The target is a ThuA-like domain-containing protein from Bacillota. Its binding site consists of an exposed strand edge, the loops around it, and a largely hydrophobic patch on the neighboring helices.

Target sequence: MIGGFYLYDTKSEDYQIKIVNKNNVVTKEQNDFIIHSEKYFLQSDPTNDVLAFGNFSGIDMPIAWTRNYGQGRVFYTALAHTVEELFSEESLEMILNGIDWCAEKII

The starting design is a 66-residue minibinder: HRLRQRIARRRVRRVLRELRGVPPNVIVSVEIEFDDDPDNPTATVSVDLRDDDGNIHRIIRTVPLQ

All structures and binding effects here are computed predictions, not experimental measurements.

At the start, binder V30, I32 and F34 pair their backbones with target T77, F75 and R73, extending the target's sheet. The binder's helix lies across target F87, L96 and I99, while binder I27 holds the loop at target H81. Each candidate is made from the best design so far.

Should the binder carry E31D+I32R, its predicted affinity will fall sharply. Originally, binder E31 rests against target I2, V74 and Y76, and binder I32 against target I99. The variant has no reliable docked position. A charged arginine probably suits that hydrophobic spot poorly, though the two mutations are not separated.

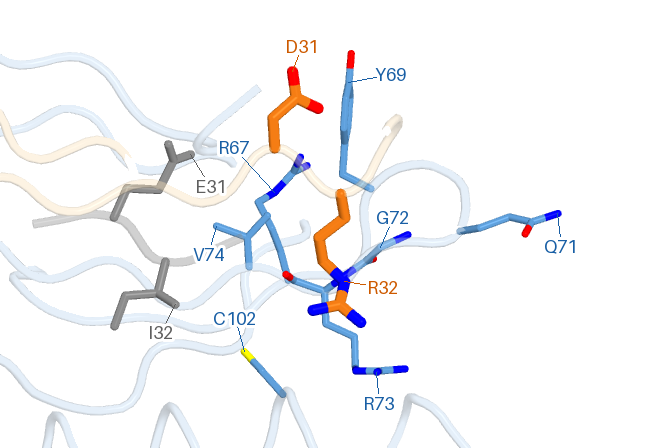
E31D+I32R is overlaid on the earlier pose near target R73, V74 and C102, with old side chains gray, new ones orange and target residues blue. The close-ups each come from a single predicted structure, whose polar contacts are dashed; a bond that most other predictions lack is treated as absent in the text.

Here's what S29P does to this binder: it lowers predicted affinity. Proline keeps serine's contact with target Y76 and adds Y40, but binder I27 loses a hydrogen bond to target H81 and its packing against H81 and T82. Proline's restricted backbone may distort the approach to that loop.

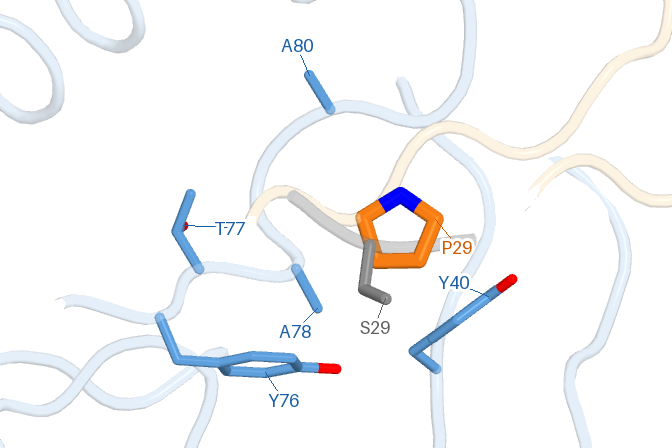
S29P is shown with target Y40, Y76 and A78.

The L16F+I27L variant is predicted to leave the binder about as able to bind as before. On the helix, F16 adds target I95 to L86 and F87. In the loop, L27 keeps its backbone pairing with target H81 and trades V83 for A80 and L86. Both mutations preserve hydrophobic character, which may explain the tolerance. Neither is kept.

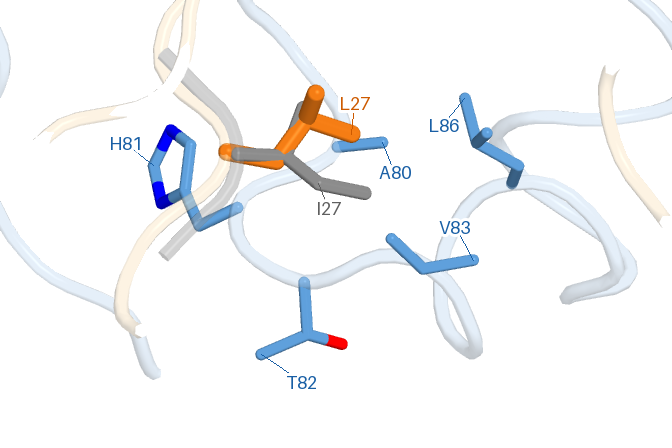
I27L is shown with target A80, H81, T82, V83 and L86.

Looking at V28L+F34Y, the computed binding verdict is unfavorable. At one end of the binder strand, L28 keeps target Y40 but loses Y6, and nearby binder R50 loses its salt bridge to target E38. At the other, Y34 gains a hydrogen bond to the backbone of target I99 but loses I106. Either larger side chain could be disturbing the fit.

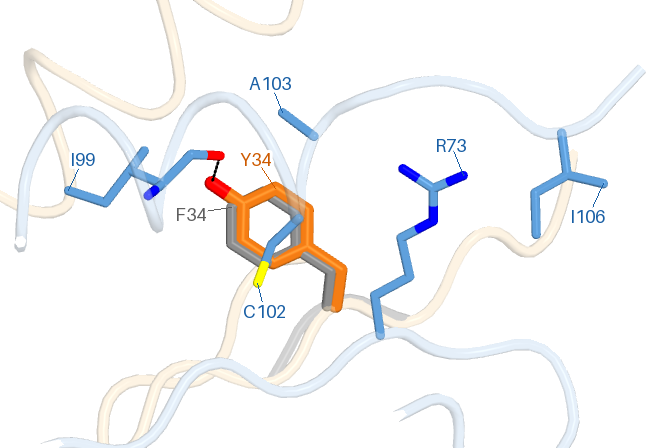
F34Y is shown with target I99, C102, A103 and I106.

The I27V+E31M form is expected to grip the target about as tightly. The shorter V27 gives up target V83 but retains its backbone bonds to H81, while M31 touches target I2, V74 and Y76 just as glutamate does. Little changes at the interface, and the starting design stays.

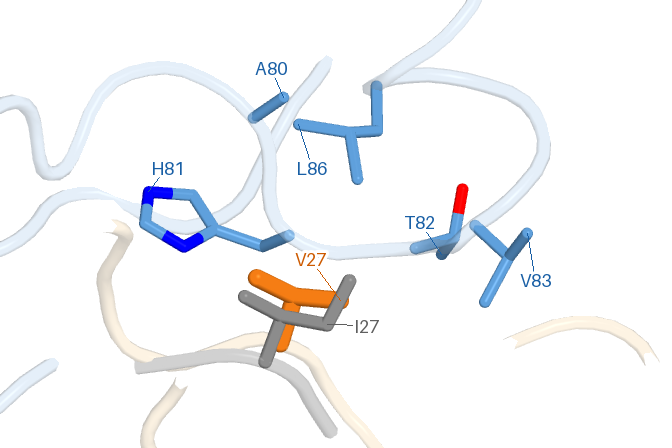
I27V is shown with target H81, T82 and V83.

Should the binder carry Q5K+A8F, its modelled affinity will drop a long way. On the helix, K5 still touches target D100 but loses glutamine's hydrogen bond to that backbone and its contact with A103. F8 presses against target I99 and A103, which alanine only grazes. The lost bond or crowding by the ring could be responsible.

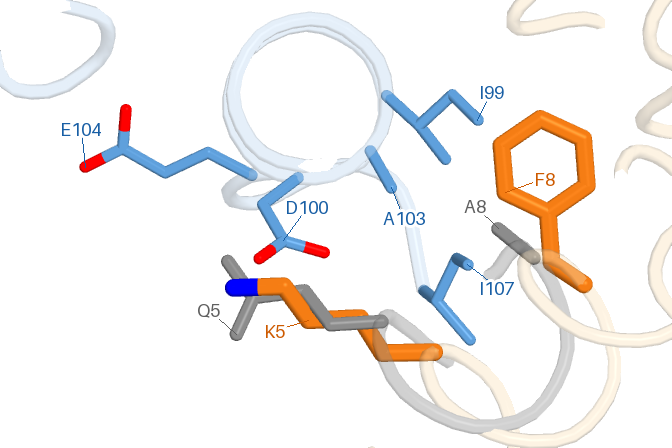
Q5K+A8F is shown with target I99, D100 and A103.

Here's what D36H does: it raises predicted affinity. In the loop after the binder strand, aspartate simply rests against target I106. Histidine instead touches target A103 and hydrogen-bonds to the backbone of C102. Unlike a charged aspartate, it can donate a hydrogen bond to a carbonyl at the end of a helix, a plausible source of the gain. D36H is carried forward.

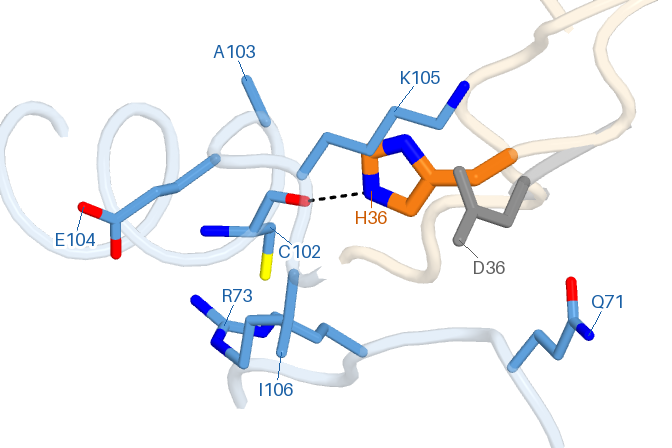
D36H is shown with target C102, A103, K105 and I106.

The R4Y+V28W+E33D variant is predicted to bind less well than this new best design. Y4 reaches target I106, where arginine only brushes A103. W28 keeps target Y6 and Y40 and adds a backbone hydrogen bond to H81, and D33 keeps target V74. Binder H36 shifts from target A103 toward Q71 and G72, but the contacts don't clearly explain the decline.

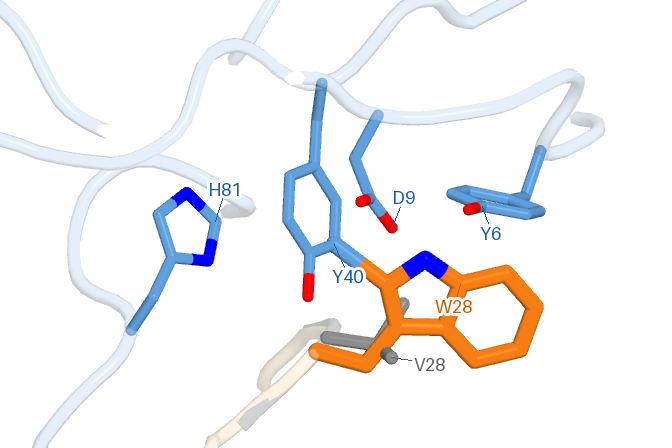
V28W is shown with target Y6, D9, Y40 and H81.

For V26Q+V30I+I32P, the computed verdict is strongly unfavorable. Binder V26 is peripheral, but V30 and I32 pair with the target strand, and the variant has no dependable bound arrangement. Proline is the likeliest culprit, since it lacks the amide hydrogen used in strand pairing, here with target F75, though its effect is not isolated.

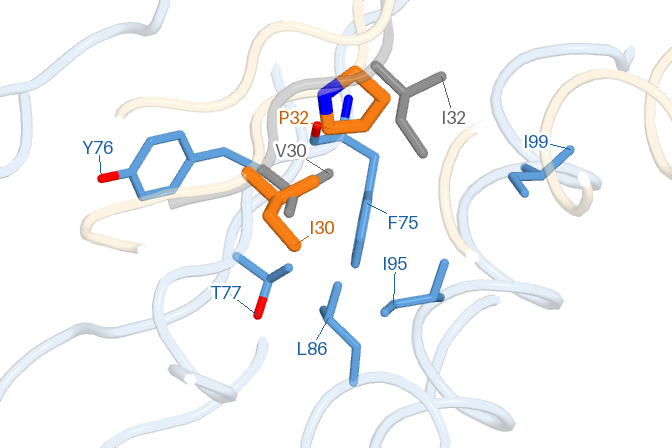
V30I+I32P is overlaid on the earlier pose near target F75, T77 and I99.

The V12E+V30I form is expected to grip far less tightly. I30 keeps its backbone pairing and adds target L86. On the helix, E12 puts a carboxylate where valine meets hydrophobic target I99, close to negatively charged D100, and binder Q5 loses its hold on that aspartate. Charge repulsion and the cost of burying an acid are likely contributors.

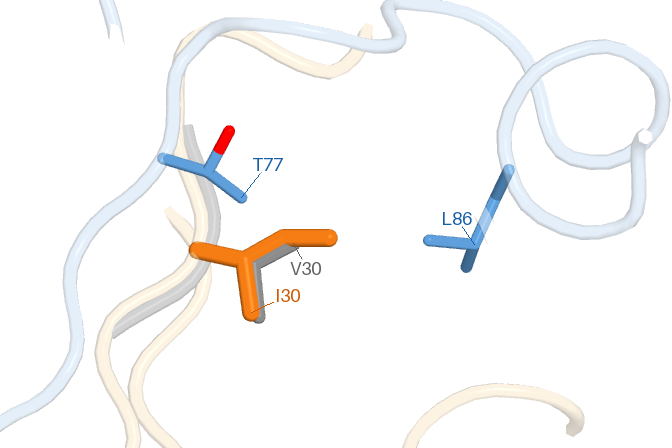
V30I is shown with target T77 and L86.

Should the binder carry I27F+F34W+R50S, its predicted affinity will fall steeply. F27 leaves the target H81 loop for Y6, Y40 and A78. W34 loses its backbone pairing with target R73 and its contact with C102. S50 gives up arginine's salt bridges to target D9 and E38 and its hydrogen bond to Y40. Several anchors go together, so the blame can't be assigned to one.

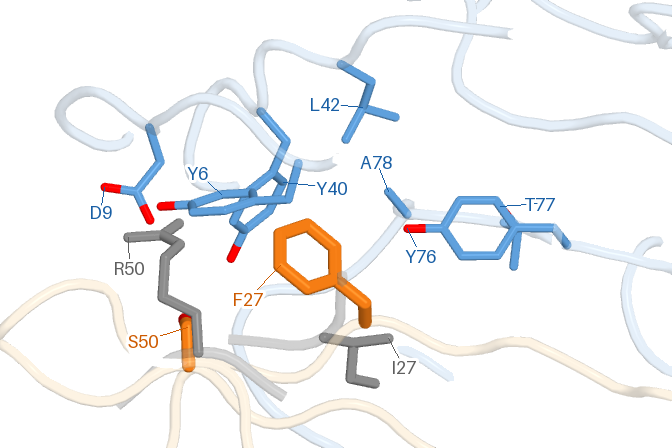
I27F+R50S is shown near target Y6, D9, Y40 and A78, with the old binder overlaid on the new pose.

Here's what V12F does: it greatly lowers modelled affinity. The ring keeps valine's contact with target I99 and adds I95, while binder R13 loses target F87. Those changes hardly explain so large a drop. Together with the V12E candidate, they suggest that this helix position needs to be small as well as nonpolar.

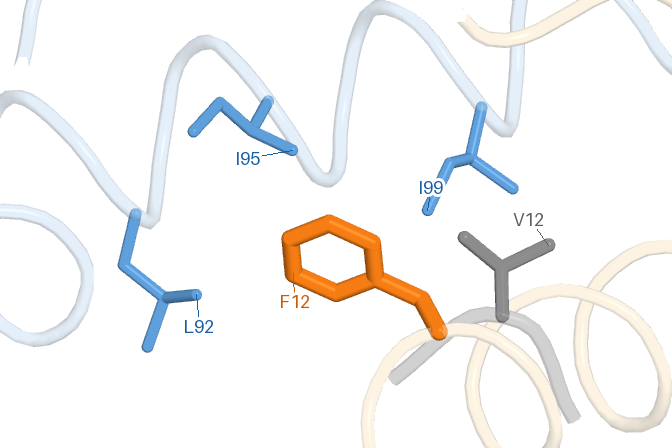
V12F is shown with target L92, I95 and I99.

The R13H+S29D variant is predicted to leave the binder better able to bind. H13 touches target F87 as arginine does, and binder R17 now joins it. D29 retains serine's contacts with target Y76 and A78 and adds a hydrogen bond to Y76. A carboxylate is a good partner for a tyrosine hydroxyl, although either mutation could supply the gain. Both are kept alongside D36H.

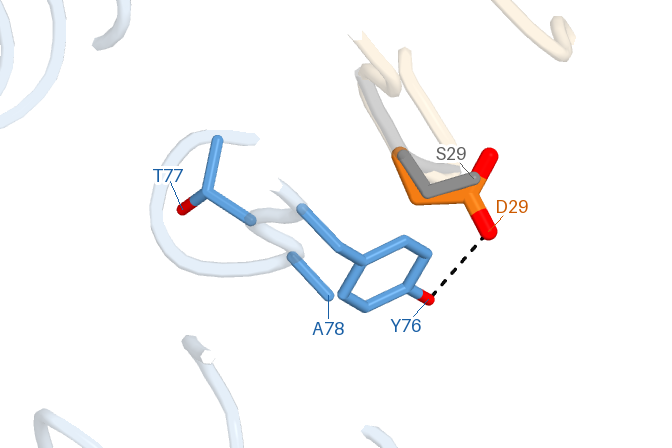
S29D is shown with target Y76, T77 and A78.

Looking at E31L, the computed binding verdict is unfavorable. In the best design so far, glutamate touches only target V74, whereas leucine also reaches I2 and Y76. Extra hydrophobic packing would normally help, so the contacts leave this result unexplained.

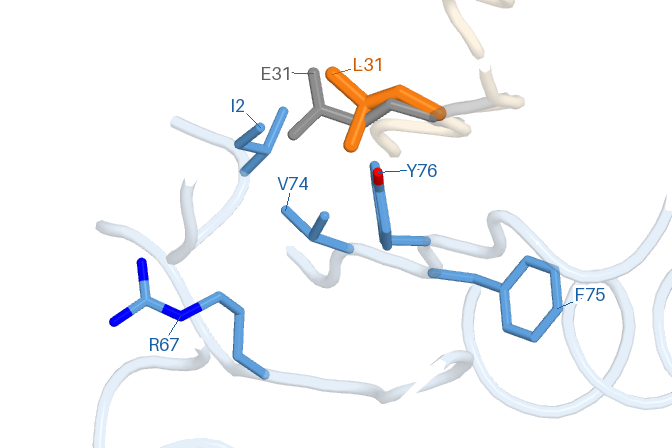
E31L is shown with target I2, R67, V74 and Y76.

The H13M+V26R+E31L form is expected to grip the target more tightly. Flexible, nonpolar M13 extends from target F87 to L92 and L96. R26 pairs its backbone with target H81, which valine only skims, and neighboring binder N25 engages target H81 and E38. L31 again covers target I2, V74 and Y76. Since E31L alone is unfavorable, the gain probably comes from one or both of its partners, or from the combination. All three are kept.

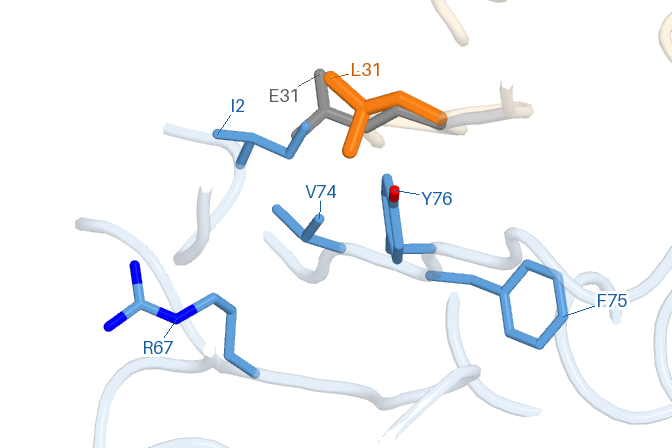
E31L is shown with target I2, V74, F75 and Y76.

Should the binder carry P24G+V30M, its predicted affinity will fall. M30 keeps its pairing with target T77 and adds packing against T77 and I95. G24 loses proline's faint touch on target H81 and T82, and binder N25 and R26 lose their backbone bonds to target H81. Glycine may loosen a loop that proline holds in shape, though methionine's bulk could also matter. Neither is kept.

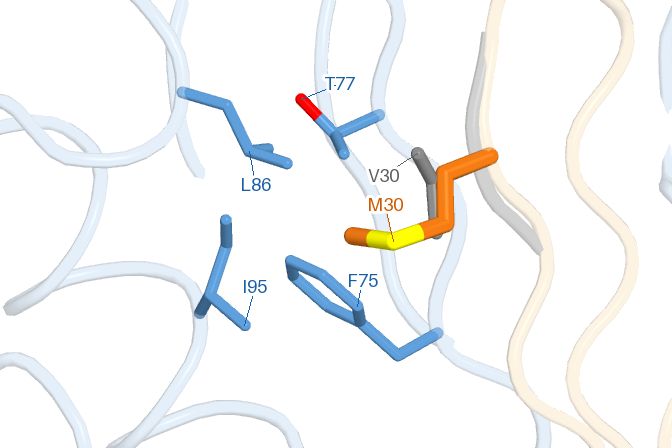
V30M is shown with target F75, T77, L86 and I95.

The best design overall carries R13M+V26R+S29D+E31L+D36H and is predicted to bind far better than the start: HRLRQRIARRRVMRVLRELRGVPPNRIVDVLIEFDHDPDNPTATVSVDLRDDDGNIHRIIRTVPLQ

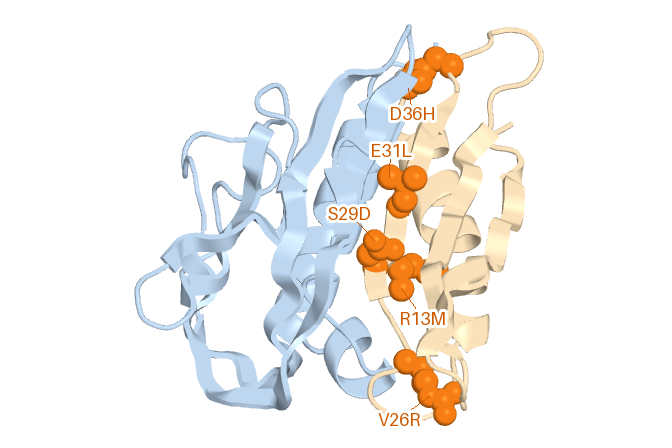
The final complex shows the target in pale blue and the binder in pale orange, with side chains that differ from the start as orange spheres.

The predictions favor a binder whose positions 30, 32 and 34 pair with target T77, F75 and R73, with valine, isoleucine and phenylalanine as the side chains. Before that strand, they favor a loop that keeps P24 and offers its backbone to target H81, with an aliphatic residue at 27. After it, they favor histidine at 36, bonded to the backbone of target C102, the only gain traced to a single mutation. The helix does best with Q5 beside target D100, a small nonpolar residue at 12 against target I99, and methionine at 13 across target F87, L92 and L96. Binder D29 beside target Y76 and binder R50 near target D9 supply polar contacts, though the evidence for most of these choices comes from combined mutations.

The predictions argue against proline in the pairing strand and bulk at binder position 12. Less directly, they disfavor charge at 12 or 32, glycine at 24, and larger side chains at 8, 28, 30 or 34, even where these add contacts.